Designing a minibinder against a ced-10-like Ras-related protein

The target is Ras-related protein ced-10-like isoform X1, from Protostomia. The sequence used may cover just one domain.

Target sequence: MKFVIVGDSGVGKTPLLTTFIEGVFPLEYVPTVFDIKSTEVTVKGQKVKLYLHDTTGLSDYEAVRVIAYPETDCFLLCFSLCNKESLASVQNKWYPEIRQHCPNAPIILVGTMLDIRQDTSKQKDPSNIVSSSEGEKTRKSLKAVKYVECSALTQEGLKEVFEKAVKTCLSKK

Starting binder, 73 residues: QETPLEYFRRMKREGRAREGKILMNRMLISLAQGNDFEDRDAKGSFRIDAKDALKNRRPLSRLSIQIADILQQ

Here is the predicted structure of the unmutated complex.
């Protein structure tokens, strides 16, 4: 089962994957161009092997990202709940790129950095916070299968992202 | 002289998994730019032609998964 994570640089794609696989939030950020990690999960008593593709969000790297796209079972399309521009990029950049290469692959829309939205003392720009209703409207516009909000730091919603993606893939048999 | 998978398996056996991950990234970037890729060490080499790799991206995508499996224990 193959998942590809996409979204603007800086939305926390790599911490999301690392924390899900390793159970701890990474202390150092290392820029990722292209990485594949594998893990095994159990959903409804069934063991499923996941290949999780982490790709850079930098504009000049589309040719590298599209190497990951063939035979993708689900896209994890990420934006930051603290950055409205990253949500706009979902509609204007990432969704078109995904559909150009994978017209039928299911998409899970993921709002990251939920911990910052939940704690106003951590918010540098409250006007840049994305509401749950804004995320759900974007999900509907893209016809994404599910919308999940999460924090790699606190792990709230983190397992749900991957459980919903796996369930989506298992139901399409 | 080696297939890409033989080369990466050997790197894994030699304890060079981190180096292998860096090499895979360099390989994918070079091929995506349309450049043939070759790597060589004291024991062997491998080569991938960009024209073949970009004609149908499915084999290159599958190769990247196989390399990741080899390098990850």
């Amino acid at each position: 089962m193959k998942f590809v994570i996409v979204g603007d640089s800086g939305v926390g794609k790599t911490p999301l994957l690392t924390t899900f696989i390793e159970g701890v939030f990474p202390l150092e950020y290392v820029p990722t161009v292209f990485d594949i990690k594998s893990t095994e999960v159990t959903v409804k008593g069934q063991k499923v092997k996941l290949y999780l593709h982490d790709t850079t969000g930098l504009s000049d790297y589309e040719a590298v990202r599209v190497i990951a796209y063939p035979e993708t079972d689900c896209f994890l399309l990420c934006f930051s709940l603290c950055n409205k521009e990253s949500l706009a990029s979902v509609q204007n950049k990432w969704y078109p790129e995904i559909r150009q290469h994978c017209p039928n692959a299911p998409i899970i829309l993921v709002g990251t950095m939920l911990d910052i939205r939940q704690d106003t003392s951590k918010q540098k720009d409250p006007s840049n916070i994305v509401s749950s209703s804004e995320g759900e409207k974007t999900r509907k516009s893209l016809k994404a299968v599910k919308y999940v909000e999460c924090s790699a730091l606190t792990q709230e919603g983190l397992k749900e992202v991957f459980e919903k993606a796996v369930k989506t893939c298992l139901s399409k048999k | 002289q080696e297939t890409p998978l033989e080369y990466f398996r050997r790197m894994k056996r030699e304890g060079r998994a981190r180096e292998g991950k860096i090499l895979m990234n360099r390989m994918l970037i070079s091929l995506a730019q349309g450049n043939d890729f070759e790597d060589r060490d004291a024991k062997g080499s491998f080569r991938i032609d960009a024209k073949d790799a970009l004609k149908n991206r499915r084999p290159l995508s599958r190769l990247s998964i196989q390399i990741a499996d080899i390098l990850q224990q």

The site spans a mostly nonpolar patch (target Val33, Phe34 and Ile36, with a helix carrying Ala63, Val64, Val66 and Ile67), strands bearing Lys2, Asp35, Ser38, Lys49, Tyr51 and His53, and a loop with Pro70 and Glu71. The binder faces it with helices 2 and 4. All structures and effects on binding here are computed by a model, not measured. Each variant is built from and compared with the incumbent, the best design so far.

A32E is predicted to weaken binding greatly. Binder Ala32, in helix 2, rests against target Ala63 and Val64, whereas the glutamate variant cannot be placed reliably on the target. A longer, charged side chain probably fits poorly against this nonpolar surface.

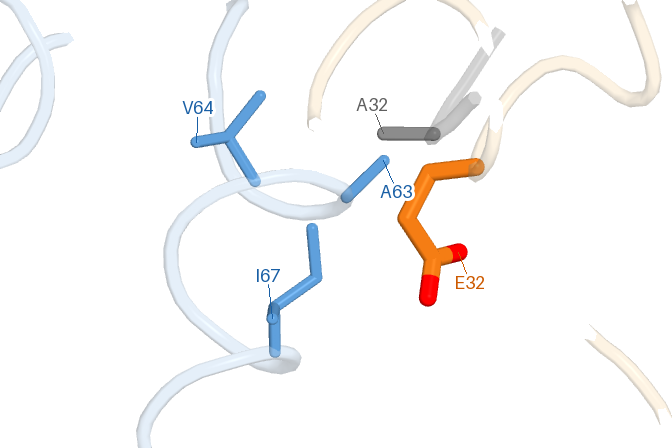
A32E near target Ala63, Val64 and Ile67, with the old side chain gray, the new one orange and target residues blue. The close-ups each come from a single predicted structure, whose polar contacts are dashed; a bond that most other predictions lack is treated as absent in the text.

L60T gives a poorer predicted binder. The leucine in binder helix 4 lies against target Ile67, which threonine only grazes. The shorter, more polar side chain likely leaves this hydrophobic residue less well covered.

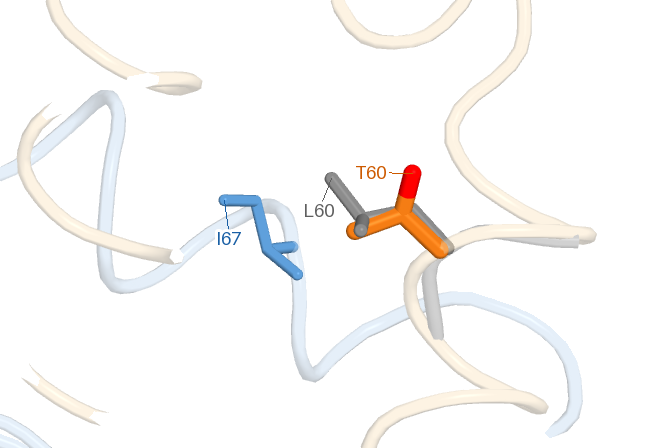
L60T beside target Ile67.

With L28A, predicted binding weakens sharply. Leu28, in binder helix 2, bridges target Phe34 and Ile67, while alanine keeps only Phe34. Binder Ala32 picks up contact with Ile67 and binder Ser64 with Phe34, but these small residues apparently cannot replace the leucine's bulk.

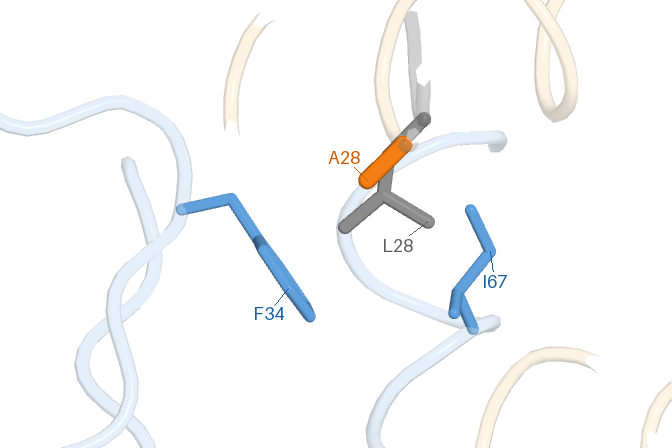
L28A with target Phe34 and Ile67.

I29Y, I65N and Q72N together make a much poorer predicted binder. In the incumbent, Ile29 of helix 2 meets target Val33 and Val64. On helix 4, Ile65 lies against target Tyr51 and His53, and Gln72 hydrogen bonds to the backbone and side chain of target Ser38. The variant has no dependable modelled placement, so added bulk, lost hydrophobicity and shortened reach cannot be told apart as causes.

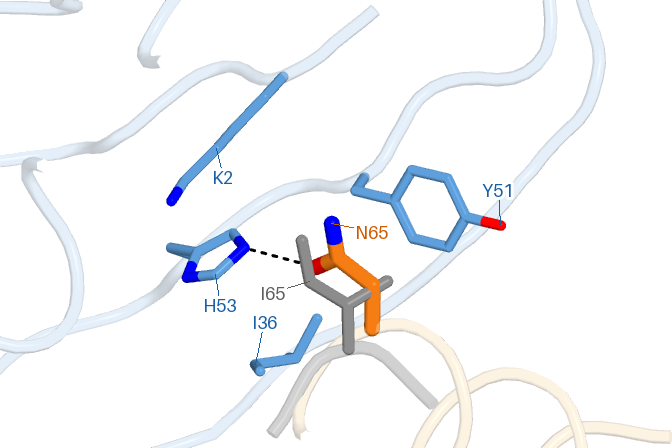
I65N among target Lys2, Ile36, Tyr51 and His53.

N25E is predicted to strengthen binding. Asn25, in binder helix 2, touches target Phe34 and hydrogen bonds to its backbone. Glutamate bonds to the backbone of both Val33 and Phe34 and rests against Val33, plausibly because its longer carboxylate side chain reaches exposed backbone NH groups. Binder Lys21 also gains a hydrogen bond to the backbone of target Ile36 and no longer sits near the like charge of target Lys37. This variant becomes the incumbent.

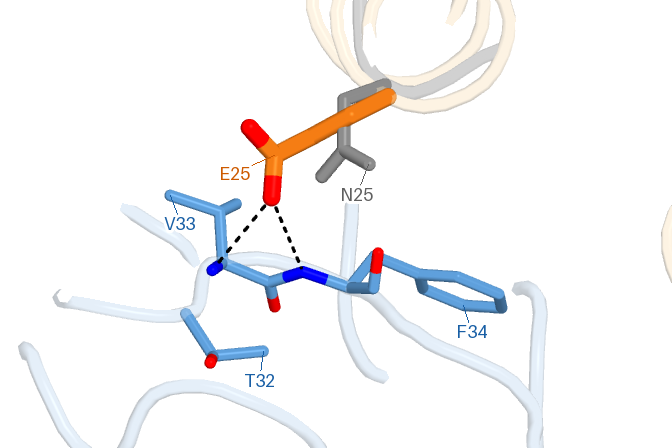
N25E alongside target Thr32, Val33 and Phe34.

R57Y makes for a far poorer predicted binder. Arg57, in binder helix 4, touches target Val66, and tyrosine extends this to Ile67 and Pro70. Binder Arg58 also gains a salt bridge to target Glu71. Across the interface, however, binder Lys21 loses its bond to target Ile36 and again approaches Lys37. The rigid ring may shift the binder, though the contacts alone do not explain so large a loss.

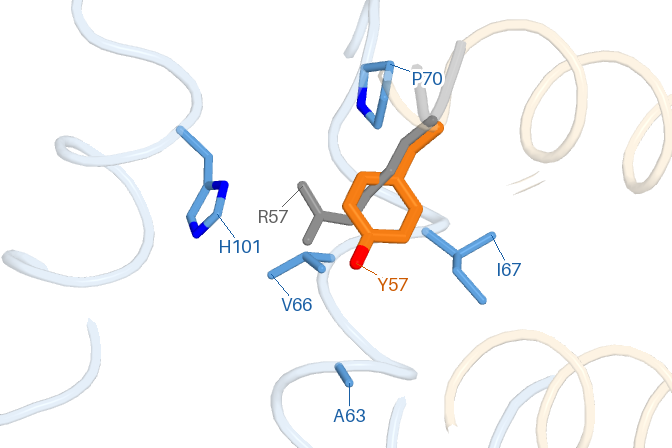
R57Y with target Ala63, Val66, Ile67, Pro70 and His101.

Combining E25R, L28E and R57T is predicted to weaken binding severely, and the model finds no convincing arrangement for the complex. The mutations reverse the charge facing the backbone of target Val33 and Phe34, put an acid against Phe34 and Ile67, and shorten the side chain at Val66. Burying the acid is a plausible problem, but its effect is not isolated.

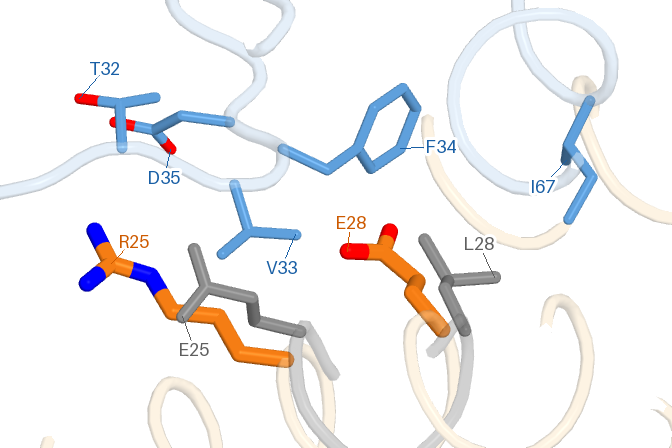
E25R and L28E near target Val33, Phe34, Asp35 and Ile67.

The variant with E25A, A32V and Q72H is a much poorer predicted binder. It removes the carboxylate that bonds to target Val33 and Phe34, adds bulk against Ala63 and Val64, and replaces the amide that bonds to Ser38. Its position on the target is uncertain, and no single mutation can be blamed.

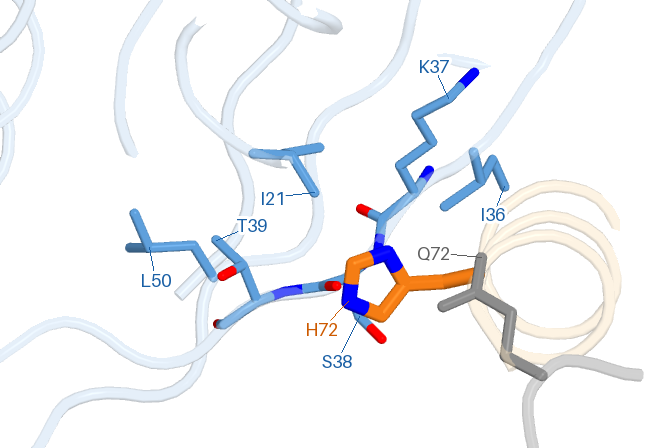
Q72H near target Ile36, Lys37 and Ser38, with the variant laid onto the earlier design's pose.

E25P weakens predicted binding by a wide margin. Proline gives up the glutamate's hydrogen bonds to target Val33 and Phe34 and only brushes Phe34. Binder Lys21 loses both its salt bridge to target Asp35 and its bond to Ile36. Proline's side chain cannot hydrogen bond, and it probably distorts helix 2 as well.

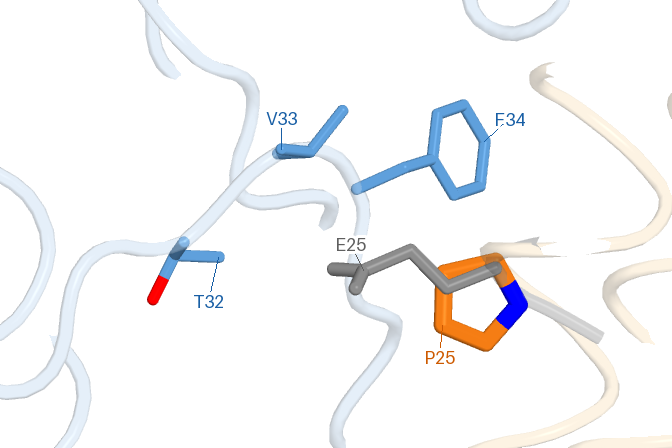
E25P beside target Thr32, Val33 and Phe34.

R58K leaves predicted binding about the same. Arg58, in binder helix 4, leans on target Glu71, while lysine makes only light contact with Pro70 and Glu71. With the positive charge kept, close packing here seems to matter little. The incumbent keeps its arginine.

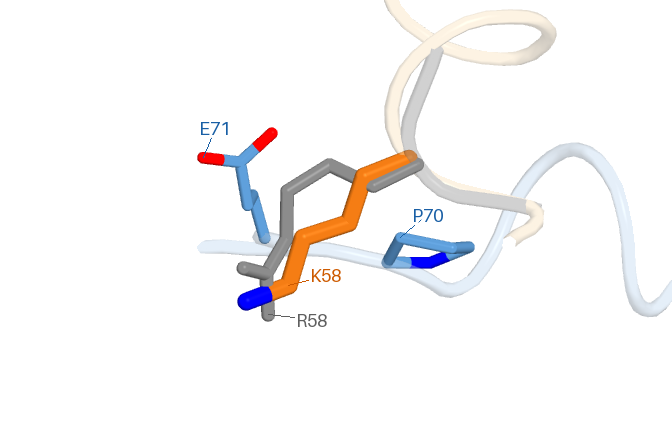
R58K next to target Pro70 and Glu71.

R57L yields a better predicted binder. Leucine keeps the arginine's contact with target Val66 and adds Ile67, with no other contacts changing. Tyrosine also reached Ile67, so the likely advantage is a compact aliphatic side chain that covers the patch without disturbing the rest of the interface. The mutation joins N25E in the incumbent.

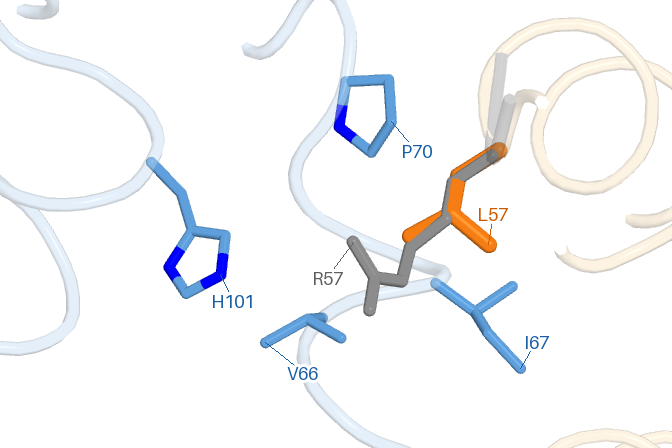
R57L with target Val66, Ile67, Pro70 and His101.

On its own, E25R is predicted to weaken binding. Arginine still hydrogen bonds to the backbone of target Phe34 but loses the glutamate's contacts with Val33. It forms a salt bridge with target Asp35 while binder Lys21 loses its own, so the new ion pair appears merely to replace an existing one.

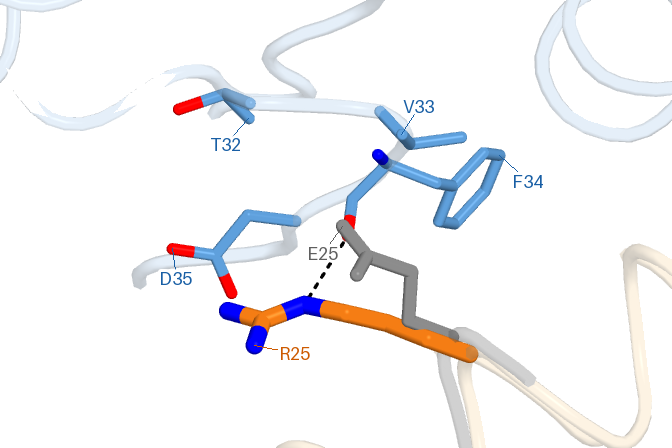
E25R near target Thr32, Val33, Phe34 and Asp35.

Predicted binding is essentially unchanged by Q72E. At the end of binder helix 4, glutamine rests on target Ser38 and hydrogen bonds to its backbone and side chain. Glutamate retains only the side-chain bond, which suggests some tolerance at this edge. The mutation is not kept.

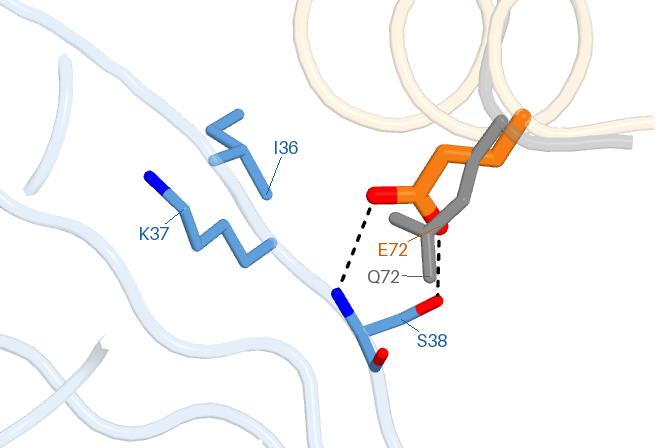
Q72E beside target Ile36, Lys37 and Ser38.

S64A makes no appreciable difference to predicted binding. Serine and alanine at this position in binder helix 4 both just skim target Phe34 and Ile36, so the hydroxyl appears to contribute little. The incumbent stays as it is.

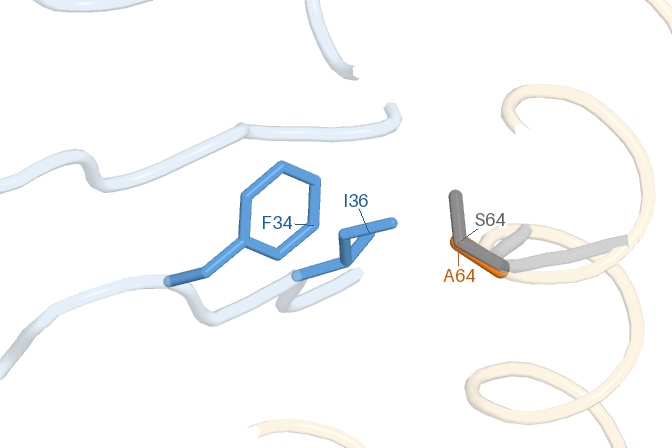
S64A with target Phe34 and Ile36.

Together, I22R, L28I and S64A are predicted to strengthen binding. Binder position 22, in helix 2, has no consistent target contact as either residue. Ile28 spans target Phe34 and Ile67 as leucine did, and binder Ala64 now settles against Phe34. The branched isoleucine may subtly adjust the fit, but that is conjecture. S64A alone was neutral, so the gain probably needs at least one of the other mutations. All three pass into the incumbent.

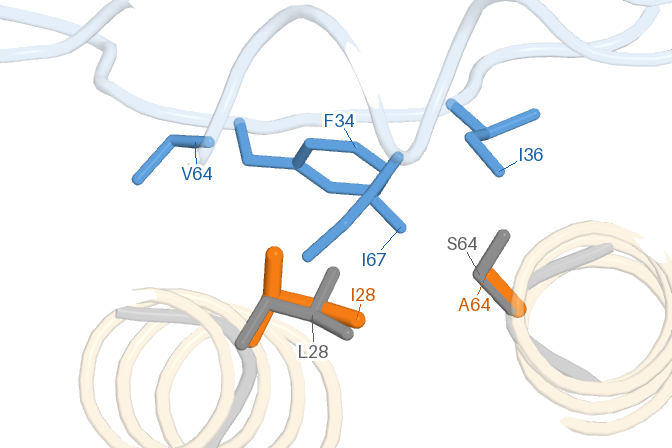
L28I and S64A among target Phe34, Ile36, Val64 and Ile67.

A68K produces a poorer predicted binder. Ala68, in binder helix 4, sits against target Ile36. Lysine keeps that contact, reaches target Lys37 and hydrogen bonds to the Ile36 backbone, while binder Lys21 loses its bond there. The lysines may compete for that backbone, and the new charge near Lys37 is probably unwelcome.

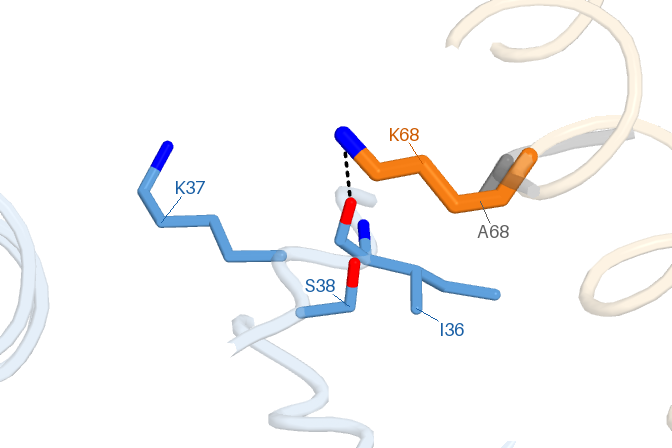
A68K near target Ile36, Lys37 and Ser38.

R58Y, A68V and D69A, all in binder helix 4, are jointly predicted to weaken binding greatly. Tyrosine touches target Pro70 and Glu71 but lacks the salt bridge that Arg58 makes to Glu71 in this incumbent. Valine keeps the contact with target Ile36. Alanine forfeits the aspartate's salt bridge to target Lys49 and hydrogen bond to Tyr51, hardly reaching that ring. Binder Glu25 and Leu57 also lose packing against target Val33 and Ile67, respectively. The lost polar pairs are likely causes, though no mutation is isolated.

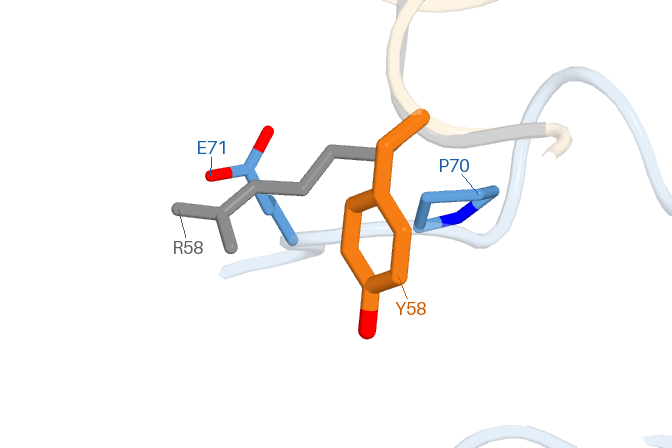
R58Y next to target Pro70 and Glu71.

S61Q is a far poorer predicted binder. Ser61, in binder helix 4, hydrogen bonds to target Lys2 and the Ile67 backbone and touches Pro70. Glutamine keeps those bonds, adds others to the backbone of target Ala68 and Pro70, and presses against Lys2 and His53. These contacts do not account for the loss, although the larger side chain may crowd a space that suits serine.

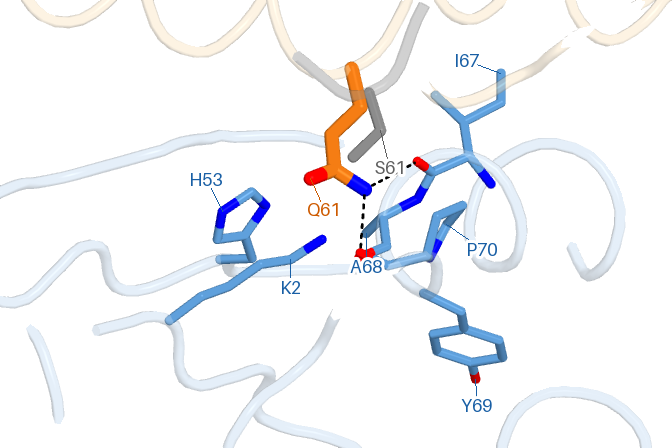
S61Q among target Lys2, His53, Ile67, Ala68, Tyr69 and Pro70.

The best design carries I22R, N25E, L28I, R57L and S64A. It is a much better predicted binder than the starting design, and its interface is modelled with confidence.

Final sequence: QETPLEYFRRMKREGRAREGKRLMERMIISLAQGNDFEDRDAKGSFRIDAKDALKNLRPLSRLAIQIADILQQ

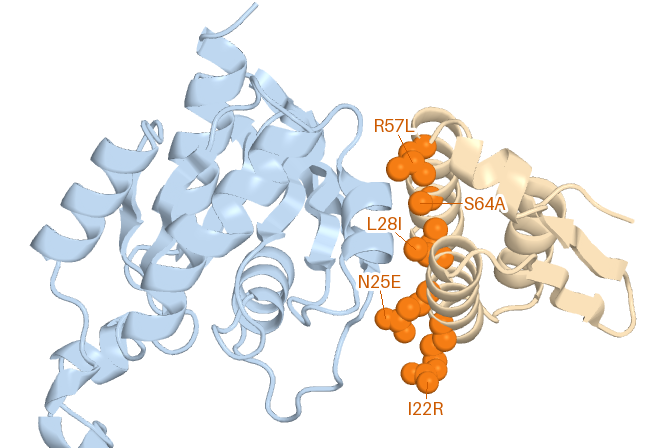
The whole final complex, with the target pale blue, the binder pale orange and side chains that differ from the start shown as orange spheres.

Against this target, the predictions favor aliphatic cover for Phe34, Val66 and Ile67. That means isoleucine or leucine at binder position 28 and leucine at 57 and 60, with binder Met24 and Ala64 also meeting Phe34. They favor glutamate at binder position 25 for the backbone of target Val33 and Phe34, with binder Lys21 left free to engage target Asp35 and Ile36. Small side chains are preferred at binder positions 32 (alanine), 61 (serine) and 68 (alanine).

The best design also keeps binder Ile29 on target Val33, binder Ile65 on target Tyr51 and His53, binder Asp69 with target Lys49 and Tyr51, and binder Arg62 with target Glu71, though none was varied alone. Lysine is tolerated at binder position 58 and glutamate at 72. The predictions argue against trimming binder positions 28 or 60, and against an acid at 32, proline or arginine at 25, tyrosine at 57, glutamine at 61 and lysine at 68. Added contacts are not enough in themselves, particularly when they displace ones the binder already makes.